# Side-chain requirements of a nanobody against a four-helix bundle protein

The target is a four-helix bundle protein from the Bacteroidota/Chlorobiota group, possibly one domain of a longer chain: MRDFKKFVVWQLSHSLVLNIYQVTKNFPKEEIFGLTSQIRRSFASISYNISEGAGRVSEKEFANFINIALGSSNEAENQLLLAKDLGYISQDDFEILNNDLILIKKQLVSLRNKLIK

The starting binder is a nanobody of 125 residues: QVQLQESGGGLVQAGGSLRLSCTTSGFPTVIDAVSWFRQAPGEEREFVGAIKRLDGRTYYADSVKGRFTISRDNAKNTFYLQMNSLKTEDTAVYYCAALTFGGKSYDEPEEMAYWGQGTQVTVSS

Computed backbone of the complex, before any changes:
Amino acid sequence: MRDFKKFVVWQLSHSLVLNIYQVTKNFPKEEIFGLTSQIRRSFASISYNISEGAGRVSEKEFANFINIALGSSNEAENQLLLAKDLGYISQDDFEILNNDLILIKKQLVSLRNKLIK
Amino acid sequence: QVQLQESGGGLVQAGGSLRLSCTTSGFPTVIDAVSWFRQAPGEEREFVGAIKRLDGRTYYADSVKGRFTISRDNAKNTFYLQMNSLKTEDTAVYYCAALTFGGKSYDEPEEMAYWGQGTQVTVSS
């Protein structure tokens, strides 16, 4: 069985989730059950699906979970843009977080390509 | 992993100014904070200051407050230590170090996951 903690893309995704929890502490209180919970869930889903897929026996199954993680990463990107446009995160913090997410997407695509070959 | 490289050290007269740079590469997402430490010959490494990667909050040792300023340039993945009103006791090798989210404290050398090679700062009277 694969150890999901050894995958670089999981390590990056996990760290990014921690960054998101830190940043969203400053979101307006009315967002606690709105964008705050939604963005935390989408970012966490990236790392959750990597770990779920790593536990599967077949590489085909693993690749399916990486596809789900990629979908979550697109939702997460949309939510970062919304948070920036609403003024909840600064342009500087948006650029940092968005670049982190772009790196994760590239790693997910690379991993998926290895799994379907 | 994460690689750190300091630059900008050198010789400066007391009262002068110097800016150190710490360029990060590798996987910067794992960095929670960048801390500056310094070490004079025969001494332990001393905390100088730190900056959070996100939000940019800064922290300083009492011995440098008001004289040193830490900043960041997100586009260059670089952190700066601006040192003003330098004193001969500021003479040391200056290190930047990275605290990851597994670390507990930005001001403890033992908590740092990655270290730069160091850059010499010499303040002459």

Residues are numbered sequentially along each chain, without an antibody numbering scheme. All structures, and all judgments of whether a substitution strengthens, weakens or preserves binding, are computed rather than measured.

The site lies on two helical stretches of the target, running roughly from V8 to V23 and from D93 to Q107. It mixes aliphatic side chains with polar ones, including the acidic D93 and D100. In the starting design, the nanobody meets this surface with F27 and T29 from CDR1, R53, L54 and D55 from CDR2, F101 from CDR3, and the framework residues R72 and N74. Each variant is made from the best design so far and compared with it.

## The contacts around target D100

R53->A removes most of a CDR2 arginine that forms a salt bridge with target D100. For this binder, the substitution is predicted to hinder binding, and the starting design stays in place. The variant cannot be positioned on the target with confidence. Alanine has neither the reach nor the charge to pair with an aspartate, so loss of the salt bridge is the likely cause.

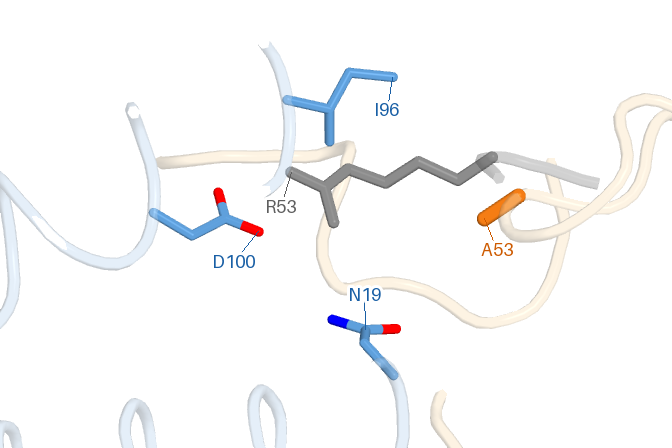
R53->A is laid onto the earlier design's pose, with the old side chain gray, the new one orange, and target N19, I96 and D100 blue. Each close-up shows one of several predicted models, with close polar atoms joined by dashes; the text goes by what most predictions agree on, which may be fewer bonds.

T29->N changes a CDR1 threonine that rests against target L16 and D100 and hydrogen-bonds to the latter. With asparagine, the binder is expected to bind less avidly, and the substitution is dropped. No reliable complex emerges. Asparagine can also form hydrogen bonds, but it lacks threonine's methyl group and is probably a poorer neighbour for a leucine.

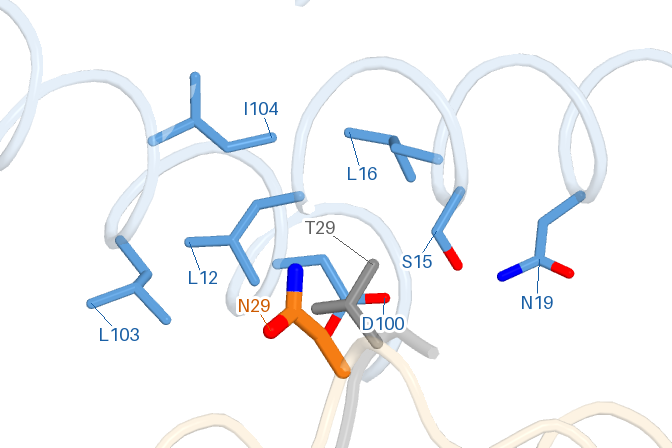
T29->N is shown with target L12, L16, N19 and D100.

T29->V keeps the branched shape of the same threonine but replaces its hydroxyl, the natural partner for target D100, with a methyl group. In the models, this variant looks like a far better binder than the starting design, and it becomes the best design so far. Binder V29 gives up the hydrogen bond to D100 but still touches target L16 and D100, adds L12 and S15, and makes a backbone hydrogen bond to N19. Nonpolar packing beside the two target leucines appears to be worth more than the polar contact it replaces.

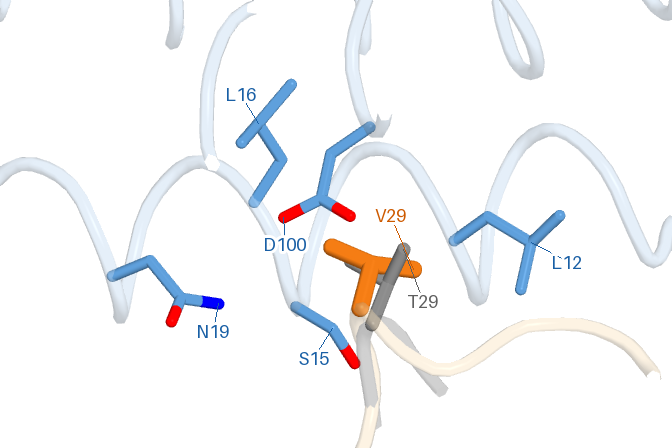
T29->V is shown among target L12, S15, L16, N19 and D100.

V29->I adds one carbon to the valine lying among target L12, S15, L16 and D100. Against the target, this form is predicted to perform on a par with the best design so far, so valine is retained. Isoleucine loses the contact with target S15 and keeps the rest, while binder D32 gains a hydrogen bond to target Q22. The site seems to tolerate the extra carbon without rewarding it.

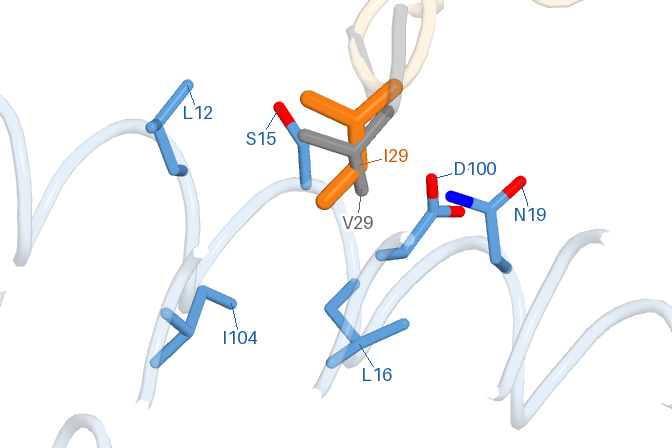
V29->I appears with target L12, S15, L16, D100 and I104.

## The flanking residues of CDR1 and CDR2

P28->L + L54->K alters two loops at once. Binder P28 only grazes target D100, whereas L54 lies against target N19, D93, I96 and L97. The pair is predicted to hinder binding severely and is discarded. No dependable binding pose is found. A charge next to target I96 and L97 could be costly, as could the loss of proline's restraint on CDR1, but the two effects cannot be separated.

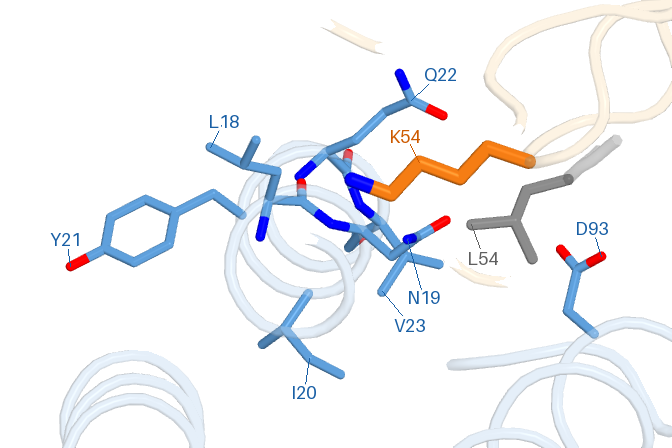
L54->K is laid onto the earlier design's pose near target N19, Q22, V23 and D93.

V30->Y places a large aromatic residue where the binder's valine makes only glancing contact with target L12 and S15. With tyrosine, the binder is expected to bind far less avidly, and valine stays. The modelled complex is too uncertain to yield contacts. One plausible reading is that the rigid ring is too bulky to sit this close to the helix.

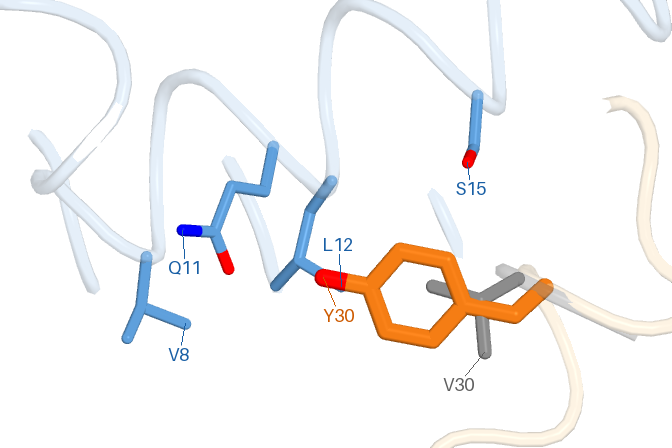
V30->Y is shown beside target V8, Q11, L12 and S15.

R53->F exchanges the arginine paired with target D100 for a large, uncharged ring. Computationally, the variant looks like a far worse binder than the best design so far and is set aside. It has no trustworthy placement on the target. Read alongside the alanine result, this suggests that bulk cannot stand in for the charge pair.

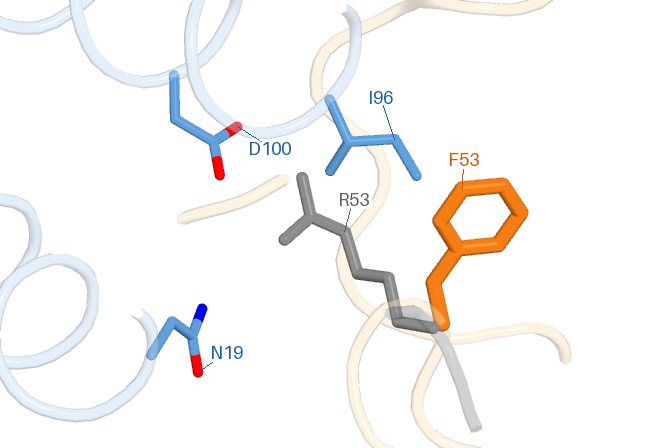
R53->F is drawn with target N19, I96 and D100.

R53->H puts a polar ring in place of the same salt-bridging arginine. This form is predicted to perform far worse than the best design so far, so R53 is kept. Its pose, too, is unresolved. Histidine is shorter than arginine and mostly neutral at physiological pH, and all three replacements are consistent with a need for a long, positive side chain facing target D100.

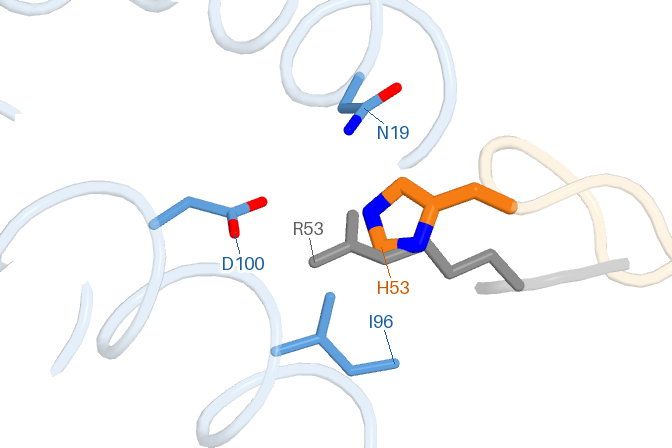
R53->H is shown near target N19, I96 and D100.

## CDR3 and CDR1 along the target's N-terminal helix

F101->P replaces a CDR3 phenylalanine that leans on target L18 and N19. For this binder, the substitution is predicted to help binding, and it is carried forward. Binder P101 sits against target S15 and L18, while the salt bridge from framework R72 to target D93 disappears. Proline may stiffen the loop while offering a compact nonpolar surface to the helix, and the framework salt bridge appears dispensable.

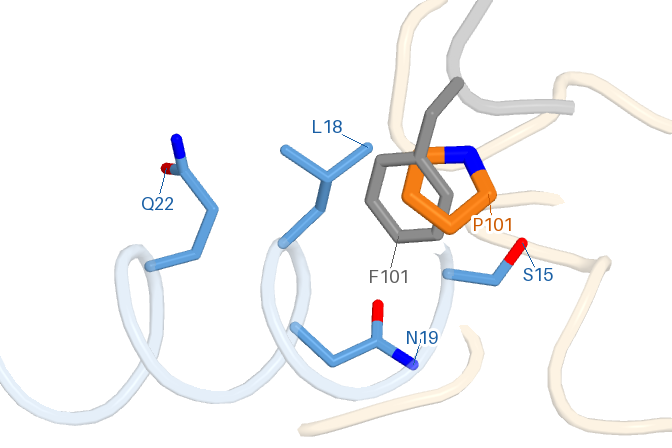
F101->P is shown with target S15, L18, N19 and Q22.

V29->L lengthens the side chain that touches target L12, S15, L16 and D100 and moves its branch point outward. With leucine, the binder is expected to bind less avidly, so valine remains. Binder L29 reaches target I104 and preserves the backbone hydrogen bond to N19, but loses L16. Hydrophobicity alone therefore seems insufficient. Branching at the beta carbon, shared by valine and isoleucine, probably suits this space better.

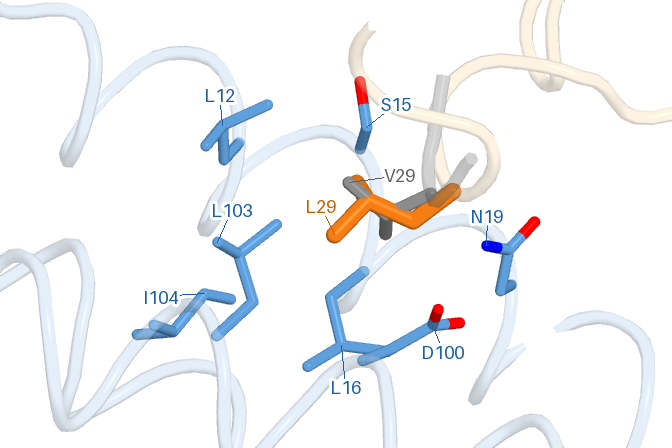
V29->L appears among target L12, S15, L16, D100 and I104.

F27->I removes the CDR1 ring that spans target V8, L12 and L103. In the models, the variant looks like a worse binder than the best design so far and is not kept. Of those three target residues, isoleucine touches only L12. The broad phenyl ring seems able to join nonpolar patches on both helices, which the shorter side chain does not.

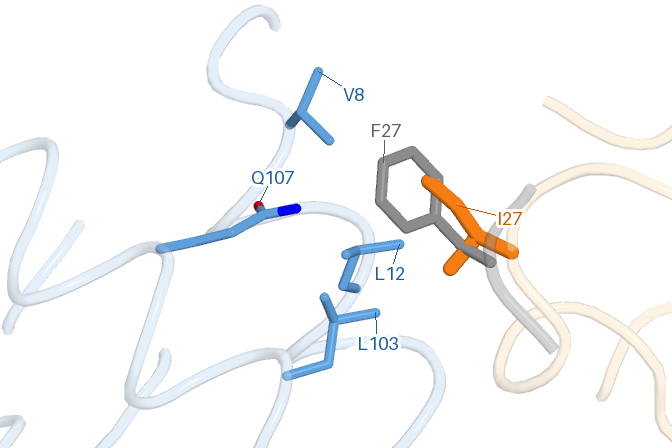
F27->I is shown with target V8, L12, L103 and Q107.

G102->Y adds a large side chain to a CDR3 glycine that just brushes target L18. Against the target, this form is predicted to perform worse than the best design so far, and glycine stays. The tyrosine makes only a marginal contact with target H14, and neighbouring binder P101 loses its packing with target S15. The ring may displace the loop while adding little interface of its own.

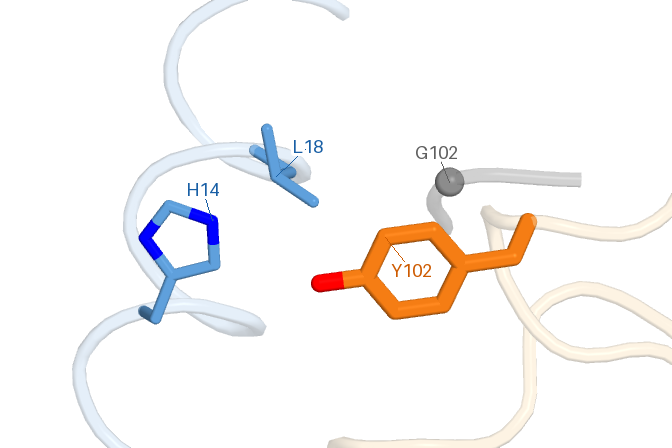
G102->Y is drawn beside target H14 and L18.

V30->L + D32->S changes two CDR1 residues: V30, in light contact with target L12 and S15, and D32, which has no stable partner on the target. Together they are predicted to help binding, and both are carried forward. Binder L30 now settles against target L12, while S32 still has no steady contact. Elsewhere, binder P101 gains contact with target N19 and framework N74 loses target I96. Closer leucine-to-leucine packing is a reasonable explanation, but removing a negative charge from a binder that faces an acidic site could also contribute, so neither substitution can take the credit alone.

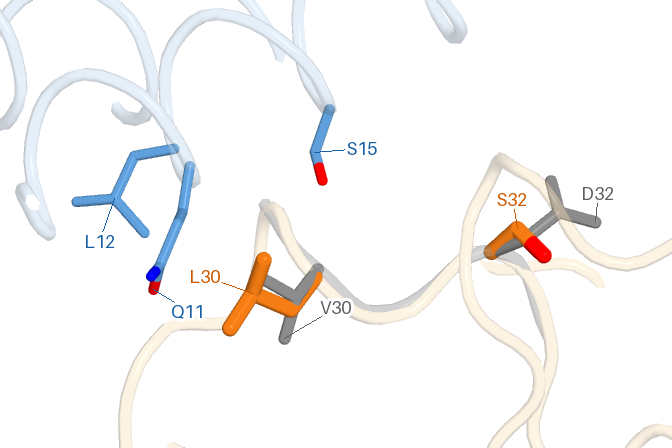
V30->L + D32->S is shown with target Q11, L12 and S15.

V29->I + L30->M alters adjacent binder residues that both touch target L12, with V29 also meeting target S15, L16 and D100. With this pair, the binder is expected to bind less avidly, and neither substitution is kept. Isoleucine again loses target S15, while methionine maintains contact with L12. Since V29->I alone is about neutral in an earlier background, the more flexible methionine or the combination may be responsible, but the contacts do not settle this.

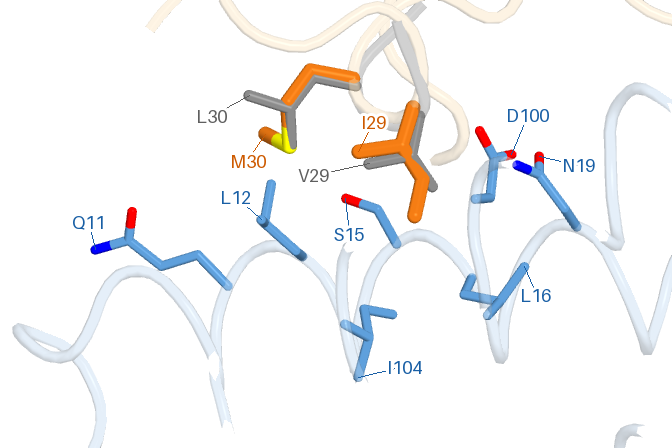
V29->I + L30->M appears with target Q11, L12, S15, L16 and D100.

## The surface between the two helices

F27->Y + L54->W enlarges two binder residues that each bridge the helices. F27 lies on target V8, L12 and L103, and L54 on target N19, D93, I96 and L97. Computationally, the variant looks like a far worse binder than the best design so far, and it is discarded. Tyrosine loses target V8, whereas tryptophan keeps leucine's partners, adds target V23 and hydrogen-bonds to N19. Binder V29 also makes a backbone hydrogen bond to target N19, but those from binder Q1 to target Q11 and from the binder D55 backbone to target D93 are lost. The added bulk may shift the nanobody on the site, although the cost cannot be assigned to either substitution.

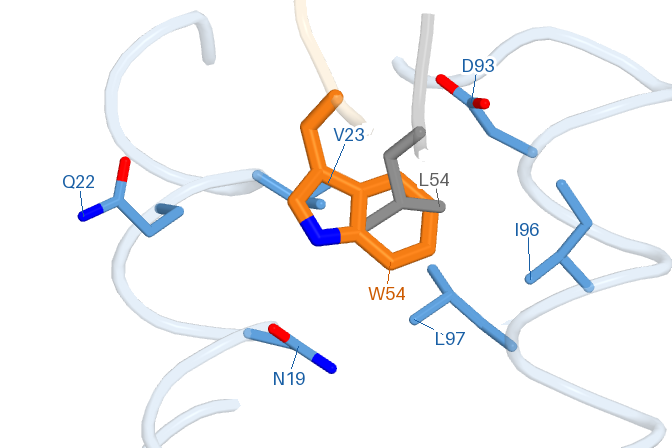
L54->W is shown among target N19, Q22, V23, D93, I96 and L97.

V29->K introduces a positive charge where valine contacts target L12, S15, L16 and D100. This form is predicted to perform far worse than the best design so far, and valine is retained. No credible pose is obtained. Although target D100 is a potential charge partner, lysine would probably have to shed water and fit its long chain into a small, largely nonpolar space.

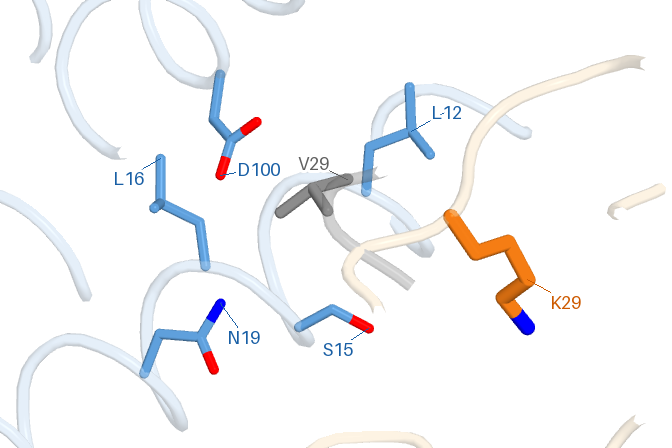
V29->K is laid onto the earlier design's pose with target L12, S15, L16, N19 and D100.

## The edges at target D93 and L18

D55->G removes the side chain of a CDR2 aspartate whose backbone hydrogen-bonds to target D93. For this binder, the substitution is predicted to help binding, and it is adopted. Glycine preserves the backbone bond, although binder Q1 loses its hydrogen bond to target Q11. The gain may come from relieving repulsion between two nearby carboxylates, or from glycine's freedom to adopt backbone angles that strain other residues.

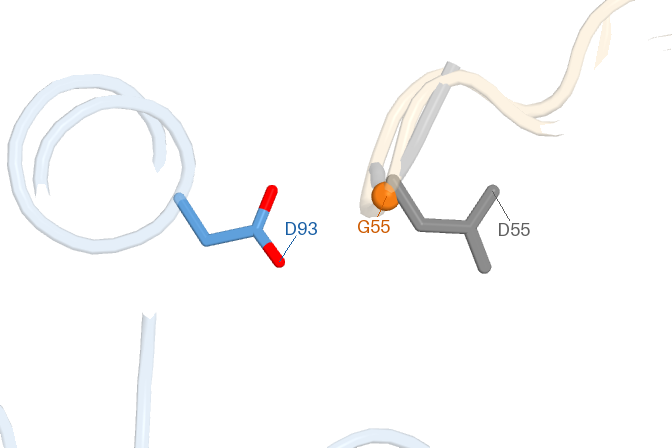
D55->G is shown beside target D93.

G102->N places a modest polar side chain at the CDR3 position that skims target L18. With asparagine, the binder is expected to bind much as before, so glycine is kept. The contact with target L18 remains slight. Glycine thus seems not to be essential here, and the penalty for tyrosine more likely reflects its size.

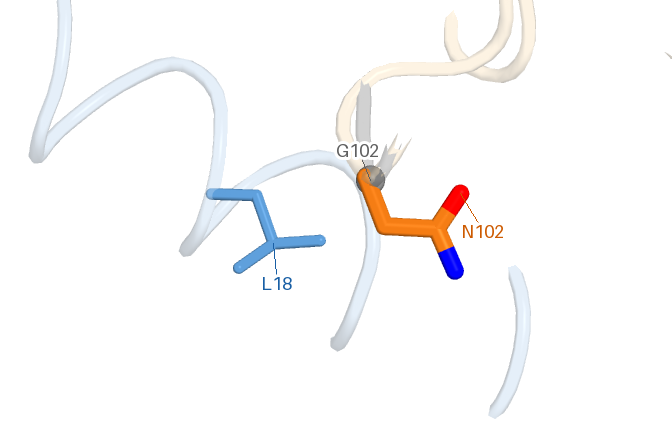
G102->N is drawn with target L18.

## The interface as a whole

The best design overall carries T29->V + V30->L + D32->S + D55->G + F101->P. It is predicted to bind far better than the starting design, and its interface is modelled with confidence.

Its sequence is: QVQLQESGGGLVQAGGSLRLSCTTSGFPVLISAVSWFRQAPGEEREFVGAIKRLGGRTYYADSVKGRFTISRDNAKNTFYLQMNSLKTEDTAVYYCAALTPGGKSYDEPEEMAYWGQGTQVTVSS

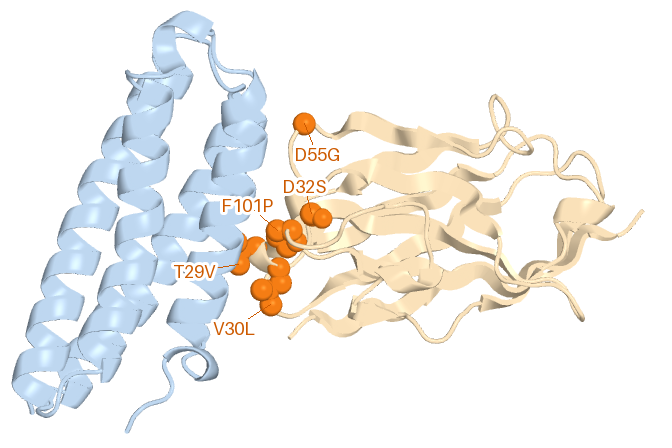
The final complex is shown with the target pale blue, the binder pale orange, and the side chains that differ from the start as orange spheres.

The predictions favor a binder that covers target L12 and its neighbours with a closely fitted nonpolar CDR1. Binder position 27 is best served by phenylalanine, which spans target V8, L12 and L103. Position 29 calls for a small, beta-branched hydrophobic residue, either valine or isoleucine. Leucine suits position 30, with the caveat that its benefit is seen only together with serine at 32.

In CDR2, the predictions favor arginine at 53 to pair with target D100, and glycine over aspartate at 55, where the backbone engages target D93. Binder L54 covers target N19, V23, D93, I96 and L97 and is worth keeping, although its replacements appear only in double substitutions. In CDR3, proline at 101 provides compact packing against target S15, L18 and N19.

The choices predicted to be costly are replacing binder R53 with an uncharged residue, putting a polar residue, a charge or leucine at 29, giving up the ring at 27, and adding a bulky tyrosine at 30 or 102. On this site, the models reward matched shape and charge more consistently than added size.